The binder covered a patch of loops and short stretches of strand on a DUF6233 domain-containing protein from Streptomyces. This surface mixed hydrophobic side chains, exposed backbone and a few charges. The binder was a helical minibinder of 83 residues.

Target sequence: MNESSPLPDDVERLKVIATYLRLELERVDRRIAQAEKREHEQAAALQAAARAVPPPAWTVQVTVGADPRPVAIHHGQCTIGQPRTRPITRRAAIEALTAGVEACALCRPERELQID

Starting binder: SEIEYYKKQFEDLYPLVKKAESPFLEKTYFIFLKIFLEIEKKHLELIEKEKDPEKRKKILEEMLNLFDALILDFLKIYARVMQ

Co-folded model of the target and the binder:
């Protein structure tokens, strides 16, 4: 049976409905909190596993496709393009920059690499 | 998905724009965001019409490479303004 109807127009019934909706919202809020806790615990576990591997000092951002080509050099801590980056050595980063590969404008890896 | 990665990358640029307190950078950011959304719409429409799995893959790769270029180009503008 379809009970869908407009809201009543008297204060007392509106207050009962408001109370019911608040209780339902509280239940949803608890489910959200539980889901956020699980996501936090999962993220913490991934971070612990990642700490077992030293972070790279330098990365190269590459194109998507069968023949990836370098498009930018980043400092290893840079957040730009991170899932599309590959670790590289200091020497390889210098070689790429010398060959004309772009240095990330945000993290500016060329400033540190030019010390030698 | 890969598209969601690029949407997050664009979203992560906005705090930098806000911190710069530059009306020019803010306008530029929303222009680039509009271009990003138009590229997404156009390429997803092309993918929907394409039946060849290999051609669908190439259209997707082209879209993702355009997103990378947009982000890097915006960063160049950002860096020039912040000089």
């Amino acid at each position: 049976m379809n009970e869908s109807s407009p809201l009543p127009d008297d204060v007392e019934r509106l207050k009962v409905i408001a109370t019911y909706l608040r209780l339902e919202l509280e239940r949803v809020d608890r489910r959200i909190a539980q889901a956020e806790k699980r996501e936090h615990e999962q993220a913490a576990a991934l971070q612990a596993a990642a700490r077992a591997v030293p972070p790279p000092a330098w990365t190269v951002q590459v194109t998507v496709g069968a023949d990836p080509r370098p498009v930018a050099i980043h400092h290893g801590q840079c957040t730009i393009g991170q899932p599309r980056t590959r670790p590289i050595t200091r020497r390889a980063a210098i070689e790429a920059l010398t060959a004309g590969v772009e240095a990330c404008a945000l993290c500016r890896p060329e400033r540190e690499l030019q010390i030698d | 998905s890969e598209i969601e990665y690029y949407k997050k990358q664009f979203e992560d640029l906005y705090p930098l724009v806000k911190k710069a307190e530059s009306p020019f950078l803010e306008k530029t950011y929303f222009i680039f965001l509009k271009i990003f959304l138009e590229i997404e719409k156009k390429h997803l429409e092309l993918i929907e019409k394409e039946k060849d799995p290999e051609k669908r893959k190439k259209i997707l790769e082209e879209m993702l490479n355009l997103f990378d270029a947009l982000i890097l180009d915006f960063l160049k503008i950002y860096a020039r303004v912040m000089q």

Binder helix 1 ran along the target loop from T79 to R84, while helix 3 met target V64, A72 and E102. Both helices reached target I80 and L106. Every verdict on binding came from a prediction, with structures and outcomes alike computed rather than measured. Each mutant was compared with its parent, the best design up to that point.

## Mutant 1: L16S+D68E

With L16S+D68E, the binder's predicted hold on the target loosened. Binder L16 had rested against target L106, while D68 had only grazed target Q61 and V62. The mutant could not be placed reliably, so its contacts were unknown. Serine may have given up a hydrophobic contact, but the longer acid could also have contributed.

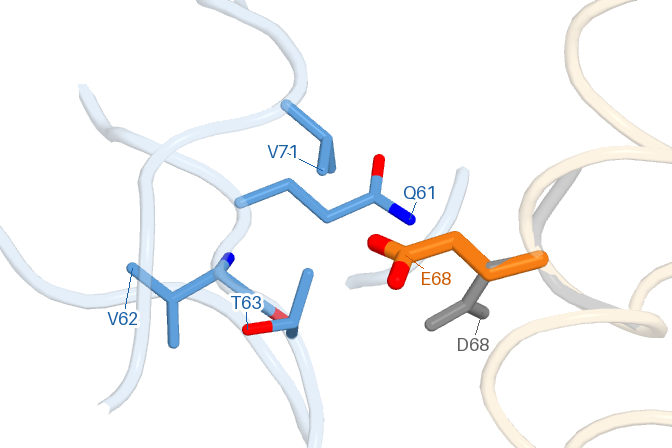
D68E laid onto the parent's pose, with the old side chain gray, the new one orange and target Q61, V62, T63 and V71 blue. The close-ups each come from a single predicted structure, whose polar contacts are dashed; the text counts only contacts that most of the models share.

## Mutant 2: N65M+L75M

Following N65M+L75M, the target was predicted to be bound far less well than by the parent. Binder N65 had hydrogen-bonded to the backbone of target V64, and L75 had nestled against target I80 and L106. The new binding position was uncertain. Methionine cannot replace an amide's hydrogen bonding, a plausible cost, though neither substitution was tested alone.

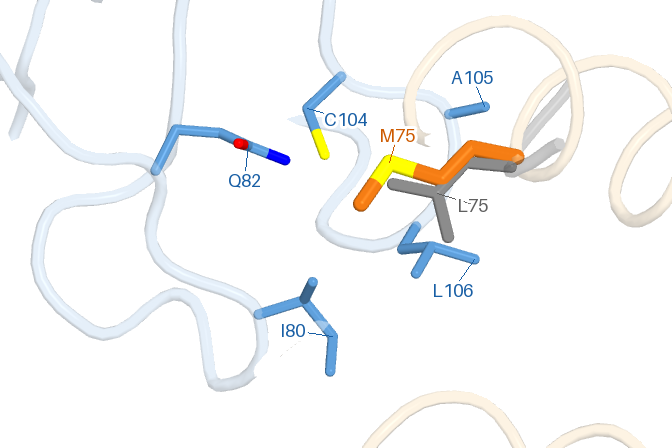
L75M with target I80, Q82, C104, A105 and L106.

## Mutant 3: L16I+D68L

When it came to L16I+D68L, modelled binding got much worse, and no dependable complex emerged. Isoleucine changed the shape of the side chain facing target L106, and leucine put a nonpolar group where aspartate had lain near polar target Q61. Either could have spoiled the fit.

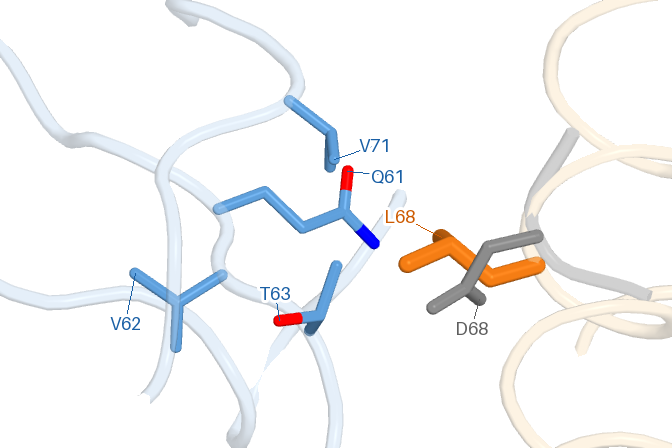
D68L with target Q61, V62, T63 and V71.

## Mutant 4: E38K+Y78W

The computed outcome for E38K+Y78W, relative to the parent, was a gain. On helix 3, Y78 had only brushed target L106, whereas the broader tryptophan ring lay against it. Binder Y6 also gained contact with target R84. Position 38, on helix 2, had no lasting target contact before or after, so tryptophan seemed the likelier cause, although the charge reversal could have mattered. Both substitutions were carried forward.

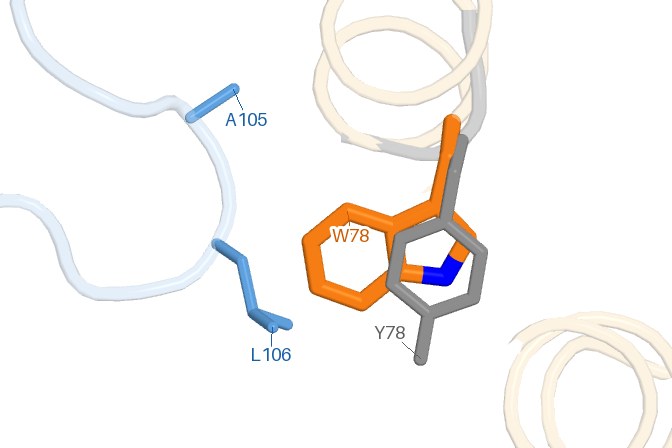
Y78W with target A105 and L106.

## Mutant 5: Q9M+L75A

The model indicated that Q9M+L75A weakened the interface. Methionine kept binder Q9's contact with target I80 but lost its hydrogen bond to the G81 backbone. Alanine at 75 still reached target L106 but no longer I80. Binder L13 picked up I80, while binder Y5, Y6 and L16 each lost an interaction, suggesting that the disturbance spread along helix 1.

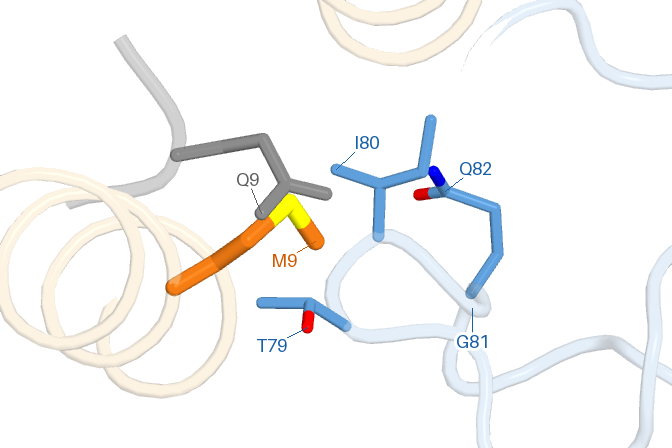
Q9M with target T79, I80, G81 and Q82.

## Mutant 6: Y6Q+Q9W

The Y6Q+Q9W mutant was expected to bind far less tightly than the parent. Binder Y6 had leaned on target R84 and hydrogen-bonded to it, while Q9 had bonded to the target's G81 backbone. No trustworthy arrangement was found. Losing the tyrosine ring or crowding the loop with tryptophan could each explain the result.

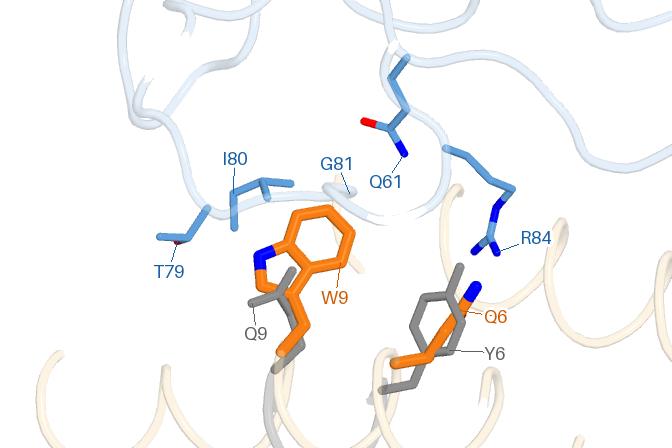
Y6Q+Q9W laid onto the parent's pose, with target Q61, T79, I80, G81 and R84.

## Mutant 7: Y5N+L75I

With Y5N+L75I, the predicted grip on the target loosened sharply. Binder Y5 had lain against target G81 and P83 and hydrogen-bonded to the backbone of T79, G81 and Q82. The smaller asparagine kept only the Q82 bond. Isoleucine at 75 retained target I80 and L106 and added A105, so the contacts pointed to the missing tyrosine as the likelier cost.

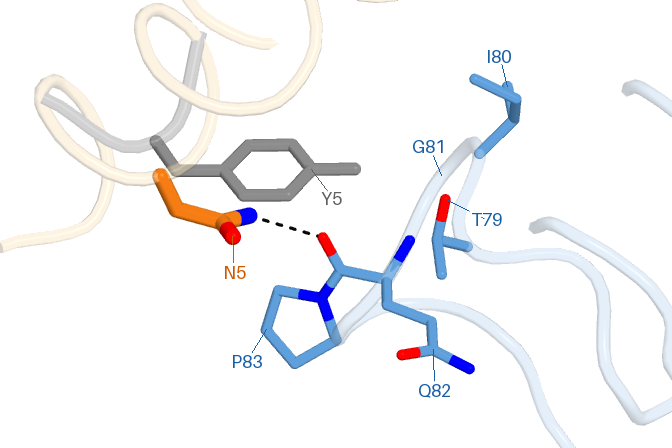
Y5N with target T79, I80, G81, Q82 and P83.

## Mutant 8: D68S

Following D68S, the target was predicted to be bound far better than by the parent. In that parent, binder D68 had formed a salt bridge with target R84, whereas serine hydrogen-bonded to target Q61. A small, neutral polar group may have suited this spot because it costs less to remove from water than a carboxylate does.

Helix 1 adjusted too. Binder E2 gained contact with target P83, and Q9 gained a bond to the target's Q82 backbone. Binder Y5 settled against Q82, giving up its G81 contacts and its Q82 hydrogen bond. D68S was carried forward.

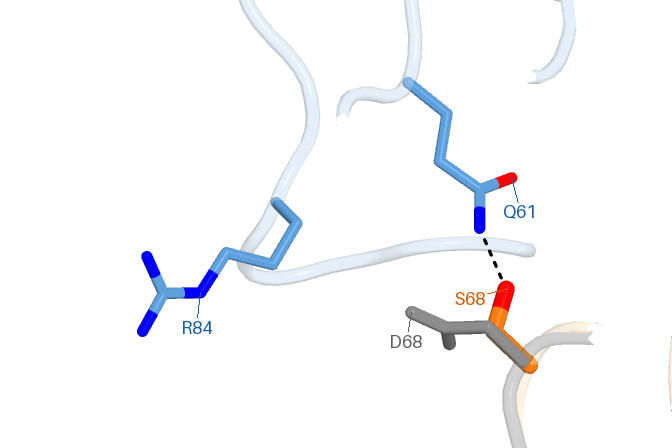
D68S with target Q61 and R84.

## Mutant 9: Y6Q+Q9H

As for Y6Q+Q9H, computed binding got much worse, leaving the binder's placement unresolved. Binder Y6 had only skimmed the target in this parent, but Q9 had hydrogen-bonded to the backbone of target T79, G81 and Q82. Histidine is also polar, yet its rigid ring may have been unable to reproduce that geometry. A cost from Y6Q remained possible.

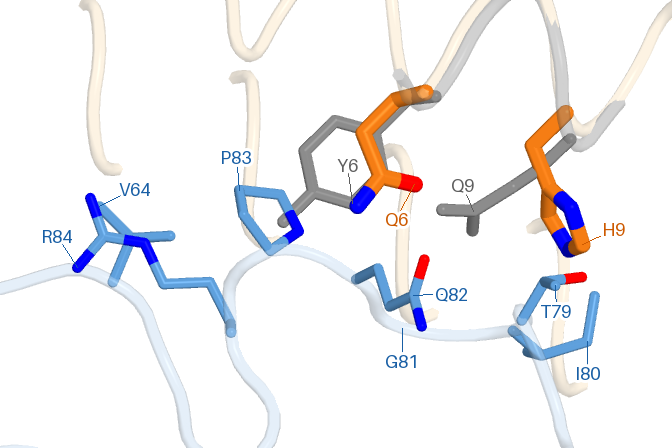
Y6Q+Q9H laid onto the parent's pose, with target V64 and T79 through R84.

## Mutant 10: E2Y+Q9S

Against the parent, the predicted outcome for E2Y+Q9S was a large loss. Binder E2 had touched target P83 and formed a salt bridge with R84, while Q9 had held the loop backbone. The mutant gave no reliable complex. Tyrosine removed the negative charge, and serine was probably too short to stand in for glutamine.

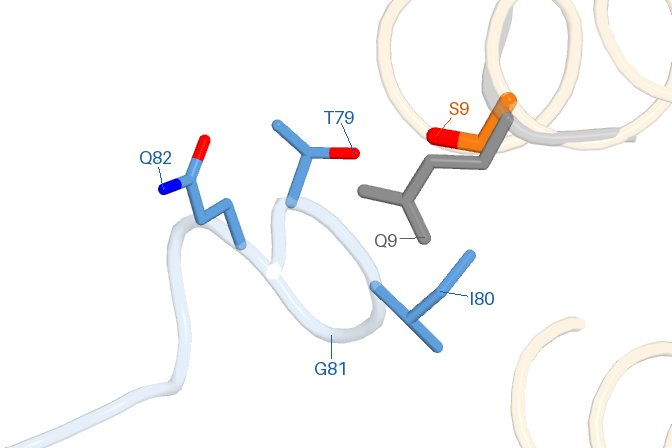
Q9S laid onto the parent's pose, with target T79, I80, G81 and Q82.

## Mutant 11: D73E+L75I

According to the model, D73E+L75I strengthened the interface. Isoleucine kept leucine's contacts with target I80 and L106 and added A105, although binder L16 lost its contact with L106. Binder position 73 made no persistent target contact with either acid. Branching nearer the backbone may have fitted position 75 better to this hydrophobic patch, though D73E could have helped indirectly. The result also strengthened the case against Y5N in mutant 7. D73E and L75I were both carried forward.

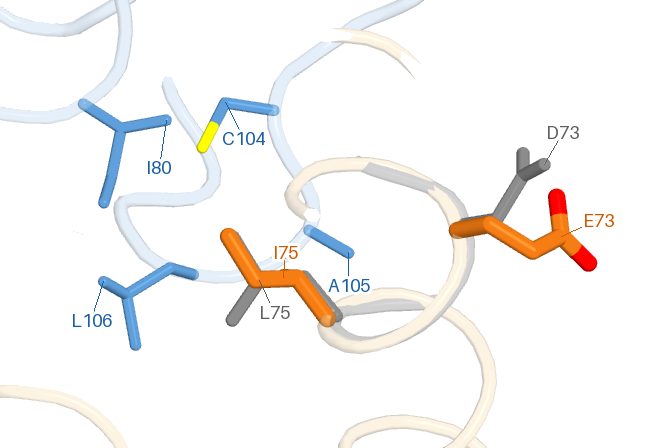
D73E+L75I with target I80, C104, A105 and L106.

## Mutant 12: E2M

Taken alone, E2M was expected to make the binder attach far less tightly than the parent. Glutamate had sat against target P83 and paired with R84, and the mutant could not be positioned with confidence. Methionine offers similar length without charge, which suggested that the salt bridge was important.

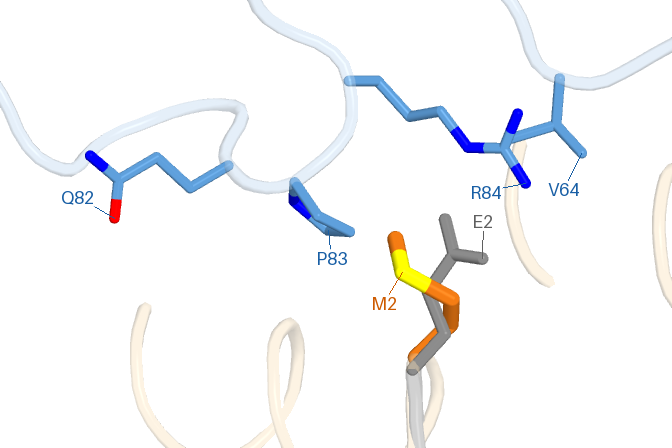
E2M laid onto the parent's pose, with target V64, Q82, P83 and R84.

## Mutant 13: L13G+N65V

With L13G+N65V, the modelled hold slackened greatly, and the new contacts could not be established. Binder L13 had made only glancing contact with target L106, but glycine tends to destabilize a helix. Binder N65 had touched target V64 and bonded to its backbone. Valine, like methionine earlier, could not supply that side-chain bond, so either substitution might have been responsible.

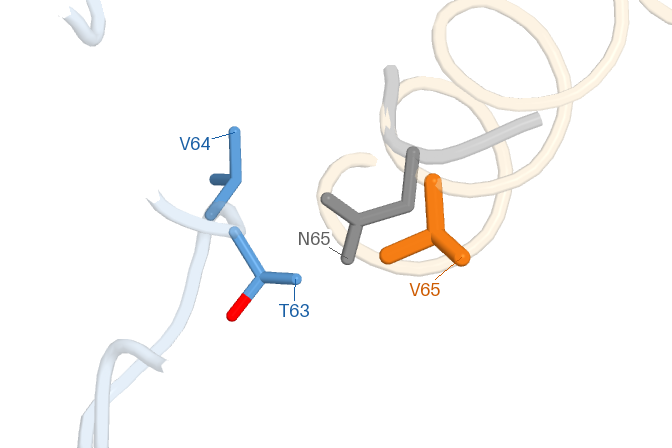
N65V laid onto the parent's pose, with target T63 and V64.

## Mutant 14: E2D+Q9L

Following E2D+Q9L, the target was predicted to be held far more weakly than by the parent, with no well-defined binding position. Aspartate kept the charge that had paired with target R84 but shortened its reach. Leucine resembled glutamine in size but lacked the amide that had bonded to the target loop. The two possible costs could not be separated.

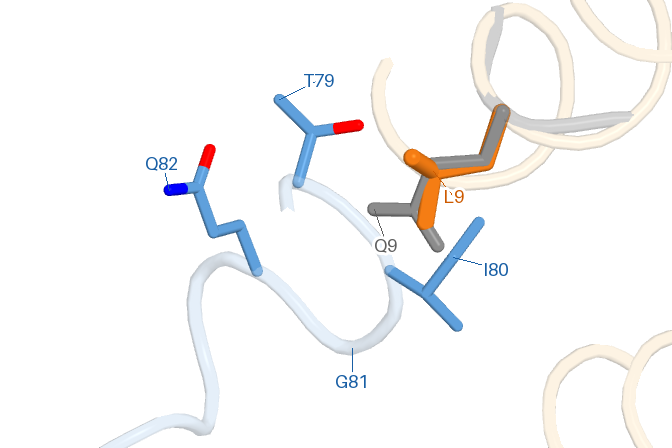
Q9L laid onto the parent's pose, with target T79, I80, G81 and Q82.

## Mutant 15: E11F+I75A

In the case of E11F+I75A, predicted binding got much worse. Binder E11 had lacked a stable target contact, and phenylalanine merely grazed target E24. Alanine at 75 kept target L106 but lost I80 and A105, while binder L13 gained contact with L106. As in mutant 5, alanine probably left the hydrophobic patch underfilled.

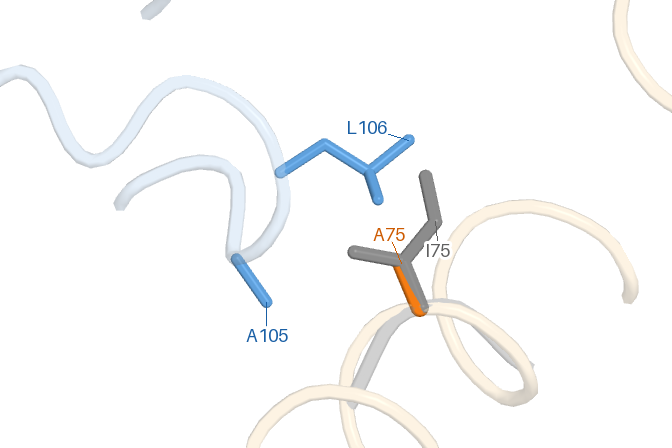
I75A with target A105 and L106, the parent laid onto the mutant's pose.

## Mutant 16: L13I+L72F

Compared with the parent, the computed result for L13I+L72F was a heavy loss. Binder position 13 lost its faint contact with target L106. Phenylalanine at 72 kept target A72 and also reached E102, while binder I71 lost contact with target I80. The larger ring may have displaced helix 3, but the contacts did not clearly explain so large a drop.

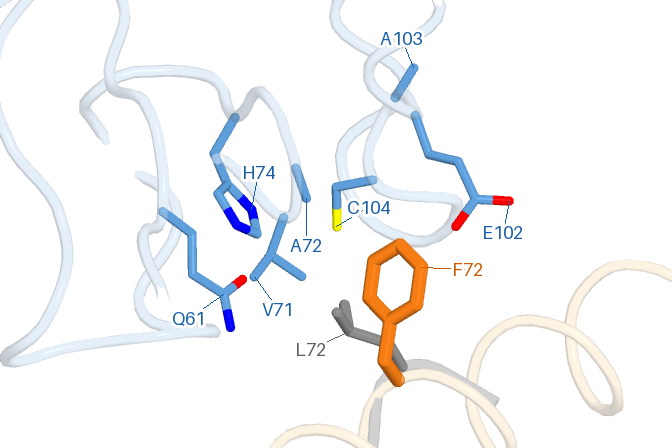
L72F with target Q61, V71, A72, H74, E102, A103 and C104.

## What the predictions favored

The best design was mutant 11, which carried E38K+D68S+D73E+L75I+Y78W relative to the start. It had a confidently modelled interface and was predicted to bind far better than the starting binder.

Final binder: SEIEYYKKQFEDLYPLVKKAESPFLEKTYFIFLKIFLKIEKKHLELIEKEKDPEKRKKILEEMLNLFSALILEFIKIWARVMQ

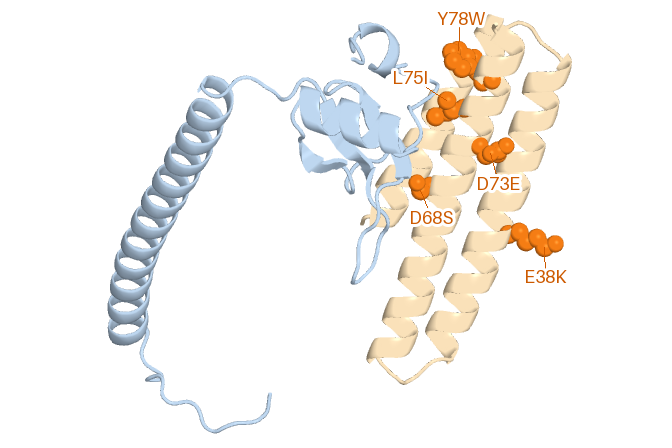
The whole final complex, with the target pale blue, the binder pale orange and side chains that differ from the start as orange spheres.

On binder helix 1, the predictions favored a close match to the target's T79 to R84 loop: glutamate at 2 to pair with R84, tyrosine at 5 to lie against Q82 and P83, and glutamine at 9 to hydrogen-bond to the backbone. Every mutant that replaced one of these fared worse, though only position 2 was tested alone.

On helix 3, they favored small, neutral serine at 68 facing target Q61, the only gain traced to a single substitution. Isoleucine at 75 covered target I80, A105 and L106, and tryptophan at 78 lay against L106, each having arrived with a second substitution. Binder E61, L64 and N65 met target V64, with asparagine bonding to its backbone. Binder I71 and L72 supplied hydrophobic contacts to target I80 and A72, respectively, and binder K76 formed a salt bridge with target E102.

The predictions argued against removing the charge at binder position 2 or the amides at 9 and 65, shrinking 5 or 75, and placing glutamate or leucine at 68, glycine at 13 or phenylalanine at 72. Most of these cautions came from paired substitutions and so remained inferences.